Designing a nanobody against a protein-glutamate methylesterase

The target is a protein-glutamate methylesterase/protein-glutamine glutaminase, possibly just one domain of it.

Target sequence: MSLINMIFIVDDDPIHQQIARIMIERQGISTNIHVFSDAQDVLDHIRHHAEKVDSLPDLILLDLNMPVMDGWEFLDEYTAFYQDLPKRIRIFVLTSSIDEKDKERVRNYGFVSGYLTKPLSKDIIAHLS

The binder is a nanobody of 126 residues, with three variable loops called CDR1, CDR2 and CDR3.

Starting sequence: QVQLVESGGGLVQAGGSLRLSCAASGRDSSNLYMGWFRQAPGKEREIVGAITYPRDRTYYADSVRGRVTISRDYAQNTVYLQMNSLKPEDTAVYYCAAIPASERRSIRRLEYFDYWGQGTQVTVSS

Predicted starting complex, target first:
């Protein structure tokens, strides 16, 4: 039985996307996984479905380093509207960055639930549920 | 060392079209995100649009959306900016710029572009 109804993976790297999907599926925490290569598409999706709780994700795994809209730009835009949504979406940064400045900067976003370093592991996935 | 050379600038009447070219050369010049920026007299340099590598995903600033297209010719190692329906407000020096794709930095932030061309003047008359 799935513990999380809907998960968004936001990462421009198709290999990282597939690794994350496989690890989540193998651990059984969700079978409803949506993958986005462009963070703007995630913002557009959430805005379009803002009154439809079942169409919104329960969890977003967000990479920081992306070429078209990076994770920081996503977090800044999300700051402006997340309080108007009909449910709290849990956002975890999932990134290859081990820079302590990046960890500290993420703390400025009160709606972010955590900072996770790639690759996803069984222990990390247990943390999500 | 990456070198960028713009060409195709000139004088064009309002409503007209112009295509700018940016040829990349030098060591490590094959795997680049590439962008177009412009600077009008007395204004700060601003993004026009950019294209990633290797998937060729594009971003366009709102002020030009629908009127410009960025494309890449891998054989010539050249990026083009096709501009249509030009307005006097589009008058500026246009600069080509690049980020090494390995850095995976956002193409929307001017401060991330490491390499810059000399610029080419575009003048749109009324």
């Amino acid at each position: 039985m799935s513990l999380i109804n809907m998960i968004f993976i936001v990462d421009d790297d198709p290999i990282h996307q597939q690794i994350a999907r496989i690890m989540i599926e193998r651990q059984g925490i969700s079978t409803n996984i949506h993958v986005f290569s462009d963070a703007q598409d995630v913002l557009d999706h959430i805005r379009h479905h803002a009154e439809k709780v079942d169409s919104l994700p329960d969890l977003i795994l967000l990479d920081l380093n992306m070429p078209v809209m990076d994770g920081w730009e996503f977090l800044d835009e999300y700051t402006a509207f997340y309080q108007d949504l009909p449910k709290r979406i849990r956002i975890f940064v999932l990134t290859s960055s081990i820079d302590e400045k990046d960890k500290e900067r993420v703390r400025n976003y009160g709606f972010v639930s955590g900072y996770l370093t790639k690759p996803l592991s069984k222990d990390i996935i247990a943390h999500l549920s | 060392q990456v070198q960028l050379v713009e060409s195709g600038g000139g004088l064009v009447q309002a409503g007209g079209s112009l295509r700018l070219s940016c040829a990349a050369s030098g060591r490590d010049s094959s795997n680049l995100y590439m962008g177009w920026f412009r600077q009008a007299p007395g204004k700060e340099r601003e993004i026009v649009g950019a294209i990633t590598y290797p998937r060729d995903r594009t971003y366009y600033a709102d002020s030009v959306r629908g009127r410009v297209t960025i494309s890449r010719d891998y054989a010539q190692n050249t990026v083009y900016l096709q501009m249509n329906s030009l307005k006097p407000e589009d008058t500026a020096v246009y600069y080509c710029a690049a980020i090494p794709a390995s850095e995976r930095r956002s193409i929307r932030r001017l401060e991330y572009f490491d390499y810059w061309g000399q610029g080419t003047q575009v003048t749109v008359s009324s």

The site on the target includes the loop residues D12, S37, D38 and N65 through D70, along with the helical residues Q40, W72, E73 and E77. It is acidic around a hydrophobic stretch, M66, P67, V68 and M69. Numbering runs sequentially along each chain, without an antibody scheme.

All structures and binding changes here are computed, and none is measured in a laboratory. Each mutant is made from, and compared with, the best design so far, called the baseline. Edits are always to the binder, and the residues they contact are the target's.

We begin with R to Y at position 108, in CDR3, where the arginine lies against V68 and M69. Against the baseline, predicted binding is far weaker. No reliable pose emerges, so the tyrosine's contacts are unknown. A rigid ring may fit poorly where a flexible, positive side chain lies near an acidic helix.

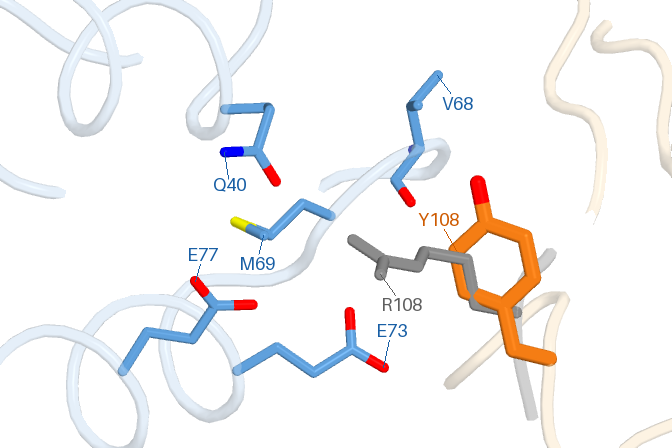
R to Y at position 108, overlaid on the baseline pose near V68, M69 and E73, with the old side chain gray, the new one orange and target residues blue. Dashes in these pictures mark polar contacts in a single prediction; some don't hold up in repeat predictions, and the text doesn't count them.

Next is R to T at position 104, also in CDR3. This arginine forms salt bridges with D11, D12 and D63 and hydrogen bonds to the N65 backbone, but sits near the positive K118. The modelled interface is about as stable as before, and the baseline stays. Threonine only grazes D12, N65 and M66. Salt bridges can be worth less than they look, perhaps here because shedding water and approaching K118 offset the attraction.

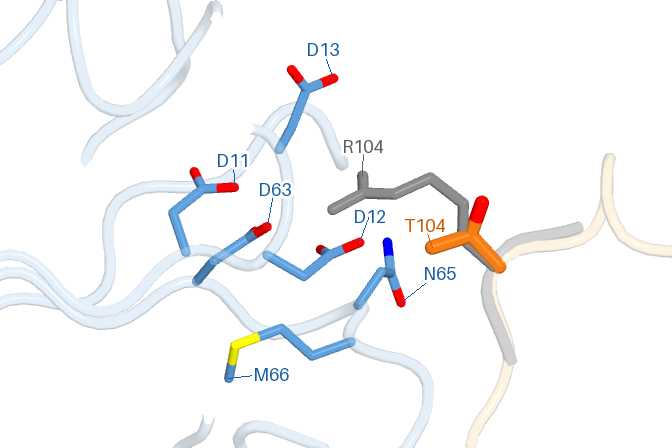
R to T at position 104, with the target's D11, D12, D63 and N65.

Consider I to H at position 107. This CDR3 isoleucine rests on V68, and its backbone hydrogen bonds to that of P67. Following the edit, predicted binding is reduced. The mutant cannot be placed with confidence. A polar ring is probably a poorer partner for valine than an aliphatic side chain is.

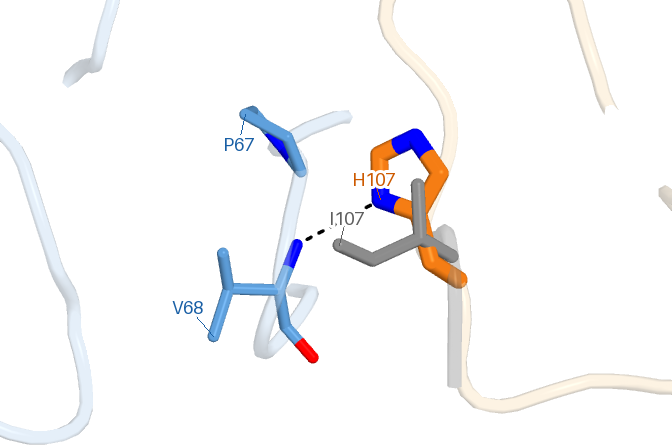
I to H at position 107, beside the target's P67 and V68.

In CDR1, Y to F at position 33 removes the hydroxyl from a ring that lies against P67. Relative to the baseline, this is predicted to make a poorer binder. The pose becomes uncertain. Phenylalanine could also stack on proline, so the original contact does not explain why the hydroxyl matters.

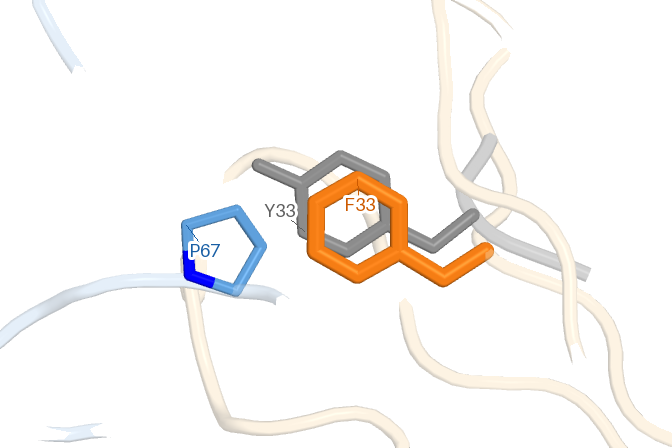
Y to F at position 33, next to the target's P67.

One mutant combines Y to F at position 33, R to K at position 57 and S to N at position 106. Y33 contacts P67, while R57, in CDR2, hydrogen bonds to the S37 backbone and leans on V68. S106, in CDR3, touches D70 and hydrogen bonds to E73. Computed binding is weaker than the baseline's, and there is no dependable pose. The edit at 33 is unfavorable alone, so we learn little about the other two.

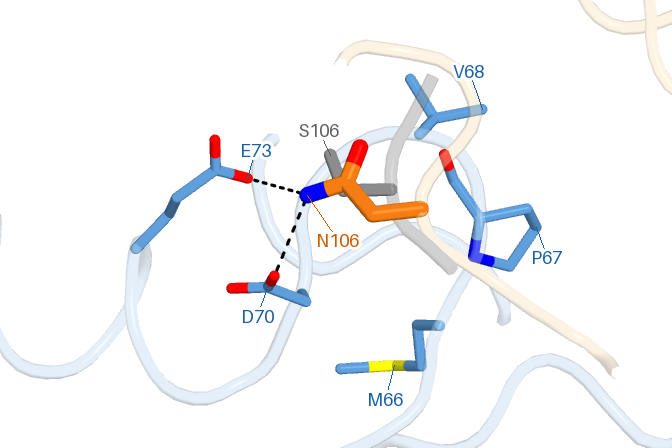
S to N at position 106, with the target's D70 and E73.

Now R to Y at position 108 is paired with R to M at position 109. R108 lies on V68 and M69. R109 forms salt bridges with D70 and E73, though it is close to the target's own R105. The predicted interface is much less stable, with no trustworthy pose. The tyrosine alone produces a large loss, so the methionine's share is unknown.

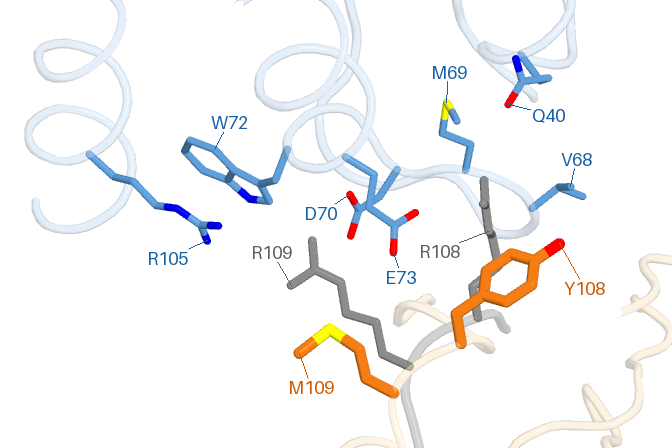
R to Y at position 108 and R to M at position 109, overlaid on the baseline pose near V68, M69, D70 and E73.

Take R to N at position 55, in CDR2, with I to M at position 99, in CDR3. R55 hydrogen bonds to the D12 backbone, and I99 has no lasting contact with the target. Predicted binding is enhanced, and both edits enter the baseline. Neither new residue holds a steady contact, so the gain has no direct explanation and cannot be assigned to either edit. The bond from R55 appears dispensable.

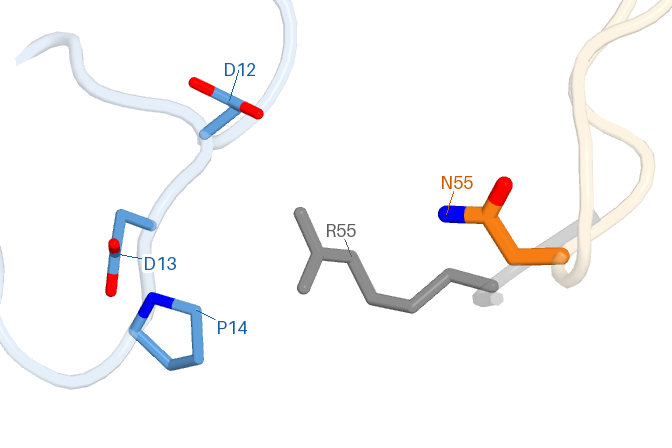
R to N at position 55, near the target's D12, D13 and P14.

The following mutant has N to R at position 55, plus P to S at position 100 and D to E at position 114 in CDR3. None of the old residues steadily touches the target. The result is a poorer predicted binder than the baseline. The new residues also lack steady contacts, including the restored arginine. Losing proline might loosen CDR3, but these edits cannot be separated.

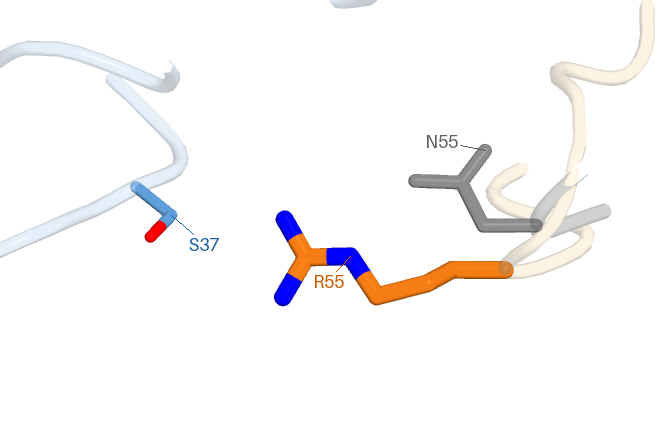
N to R at position 55, with the target's S37.

R to S at position 109 replaces the arginine that pairs with D70 and E73 and packs against the latter. Compared with the baseline, modelled binding is weaker. Serine hydrogen bonds to E73, but the salt bridges and packing are gone. This acidic patch probably needs both the reach and the charge of arginine.

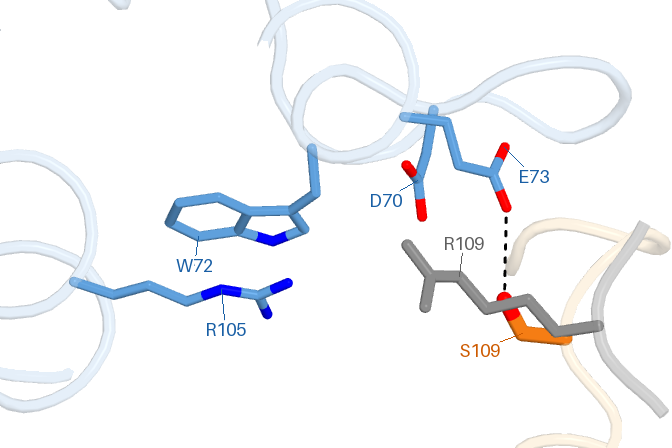
R to S at position 109, among the target's D70, W72, E73 and R105.

We turn to R to I at position 105 with R to H at position 108, both in CDR3. The binder's R105 only brushes M66 and P67. In this baseline, R108 hydrogen bonds to the V68 backbone and lies against M69 and E73. The interface is predicted to be far less stable, and no clear pose is found. Histidine, shorter and mostly neutral, may be unable to stand in for R108, although the isoleucine could contribute too.

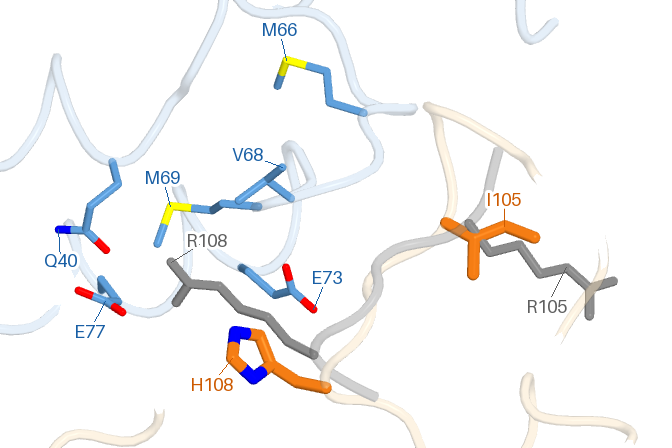
R to H at position 108 and R to I at position 105, overlaid on the baseline pose near M66, V68, M69 and E73.

R to N at position 104 changes an arginine whose salt bridge in the current baseline is to D12. Following this edit, computed binding is enhanced, and N104 is carried forward. Its side chain hydrogen bonds to D12, and its backbone to N65. Together with the earlier threonine, this suggests that charge is unnecessary here and that a well-placed hydrogen bond is what pays.

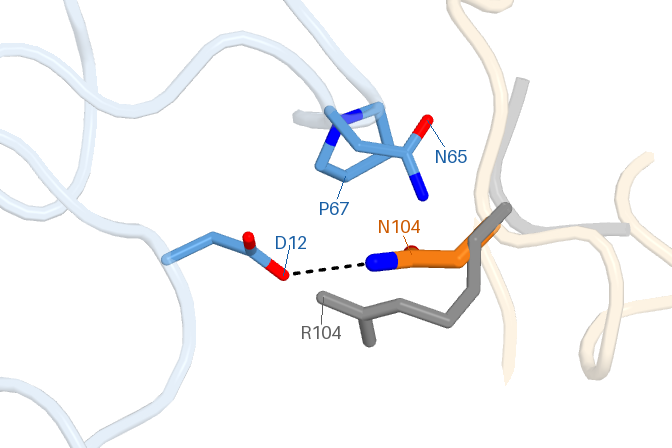
R to N at position 104, with the target's D12, N65 and P67.

Next come R to Y at position 57 and R to W at position 108. R57 now has a salt bridge to D38, as well as its bond to the S37 backbone and packing against D38 and V68. R108 bonds to the V68 backbone and rests on M69. The pair makes a much poorer predicted binder than the baseline. The pose is unresolved. Both edits trade a flexible cation for a bulky ring beside acidic residues, and either could be responsible.

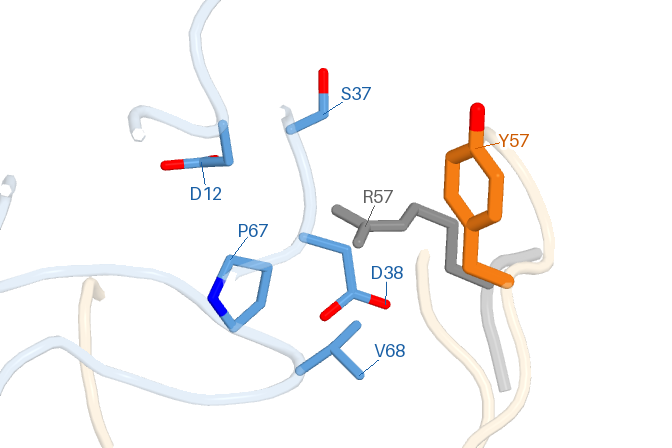
R to Y at position 57, overlaid on the baseline pose near S37, D38 and V68.

Another mutant joins R to Y at position 105 with I to V at position 107. The binder's R105 skims N65, M66 and P67, while I107 bonds to P67 through its backbone and packs against V68. Predicted binding is far weaker than the baseline's. Tyrosine skims the same residues, and valine keeps the backbone bond but loses V68. R108 gains a salt bridge with E77, evidently without compensating. The lost packing is a plausible cause, as is the lost charge at 105.

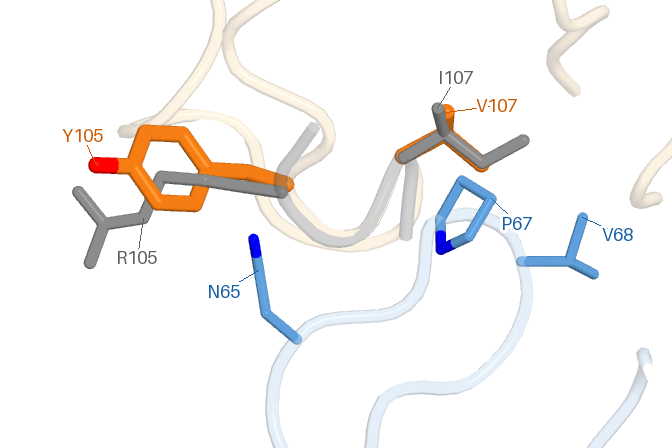
I to V at position 107 and R to Y at position 105, with the target's N65, P67 and V68.

Now take R to K at position 57 and N to Q at position 104. R57 engages S37, D38 and V68, and N104 bonds to D12 and N65. The modelled interface is much less stable. Lysine keeps only the V68 contact, glutamine merely grazes N65 and M66, and the binder's T52 loses its packing against P67. These conservative edits preserve charge and polarity but apparently not the bonding geometry, and we cannot say which costs more.

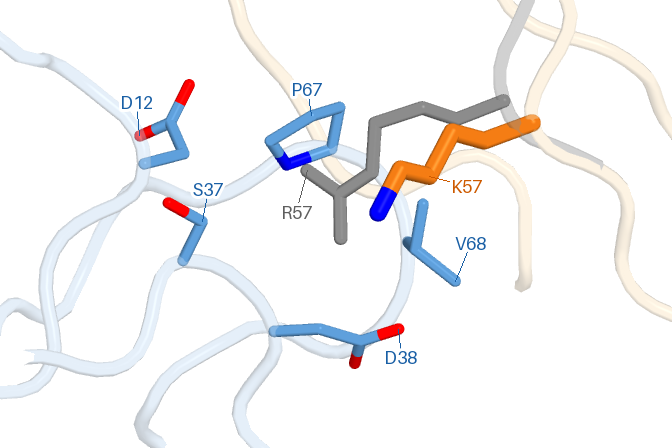
R to K at position 57, with the target's S37, D38 and V68.

Three CDR3 edits come together in R to K at position 105, Y to F at position 112 and D to E at position 114. The binder's R105 lightly touches N65, M66 and P67, Y112 lightly touches D70, and D114 has no steady contact. Predicted binding is enhanced, and all three join the baseline. Their contacts are essentially unchanged and do not explain the gain. E114 also appeared in a weaker mutant, a reminder that an edit cannot be judged by its group alone.

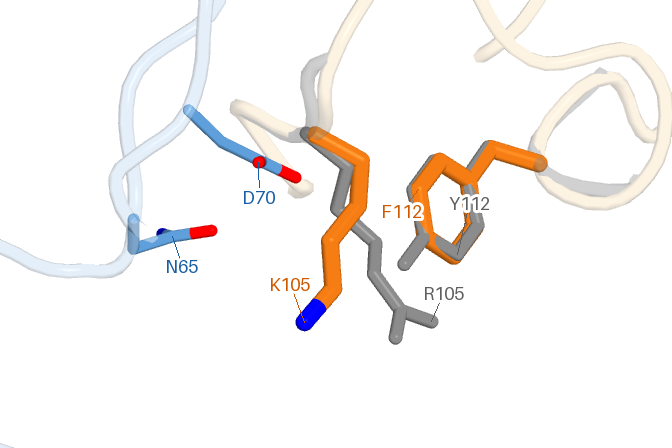
R to K at position 105 and Y to F at position 112, near the target's N65 and D70.

In CDR2, T to W at position 52 replaces a small residue that sits against P67. Relative to the baseline, this makes a far poorer predicted binder. No convincing pose remains. With the binder's Y33 and I107 also gathered around P67, there is probably no room for tryptophan.

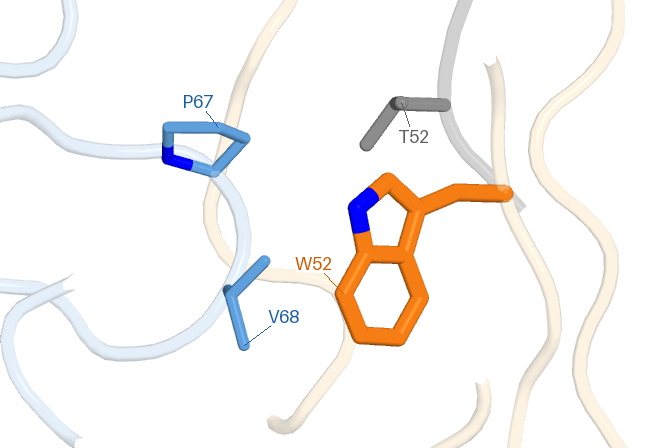
T to W at position 52, beside the target's P67 and V68.

The best design overall is therefore the baseline carrying N55, M99, N104, K105, F112 and E114. It is predicted to bind far better than the starting nanobody, and its interface is modelled with confidence.

Final sequence: QVQLVESGGGLVQAGGSLRLSCAASGRDSSNLYMGWFRQAPGKEREIVGAITYPNDRTYYADSVRGRVTISRDYAQNTVYLQMNSLKPEDTAVYYCAAMPASENKSIRRLEFFEYWGQGTQVTVSS

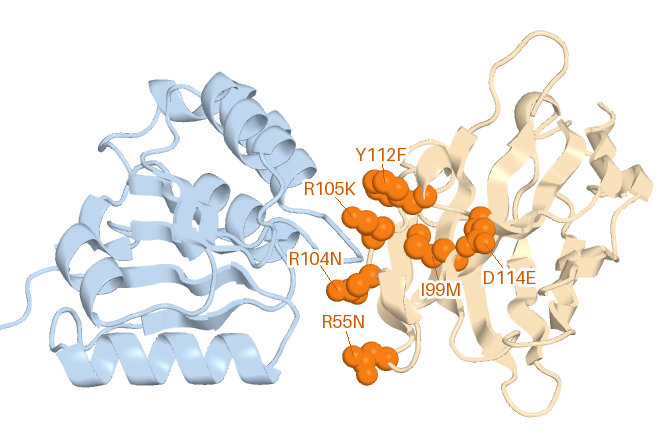
The whole final complex, with the target pale blue, the binder pale orange and side chains that differ from the start as orange spheres.

For this target, the predictions favor a close fit around P67 and V68. On the binder, that means tyrosine at 33, a small residue such as threonine at 52, and isoleucine at 107, whose backbone bonds to P67 while its side chain reaches V68.

Around this center, they favor arginine at 57 for S37 and D38, at 108 for V68, M69 and E73, and at 109 for D70 and E73. The evidence for 57 comes only from combined edits. Neutral asparagine at 104 suits D12. Serine at 106 bonds to E73, though it is never changed alone.

The predictions argue against bulk at 52, histidine at 107, removing the hydroxyl at 33 and shortening 109 to serine. Every mutant with a ring at 108 fares much worse, and even conservative swaps deserve caution where a hydrogen bond depends on exact reach. The computed gains come from refining position 104 and from groups of peripheral edits, with the central residues left in place.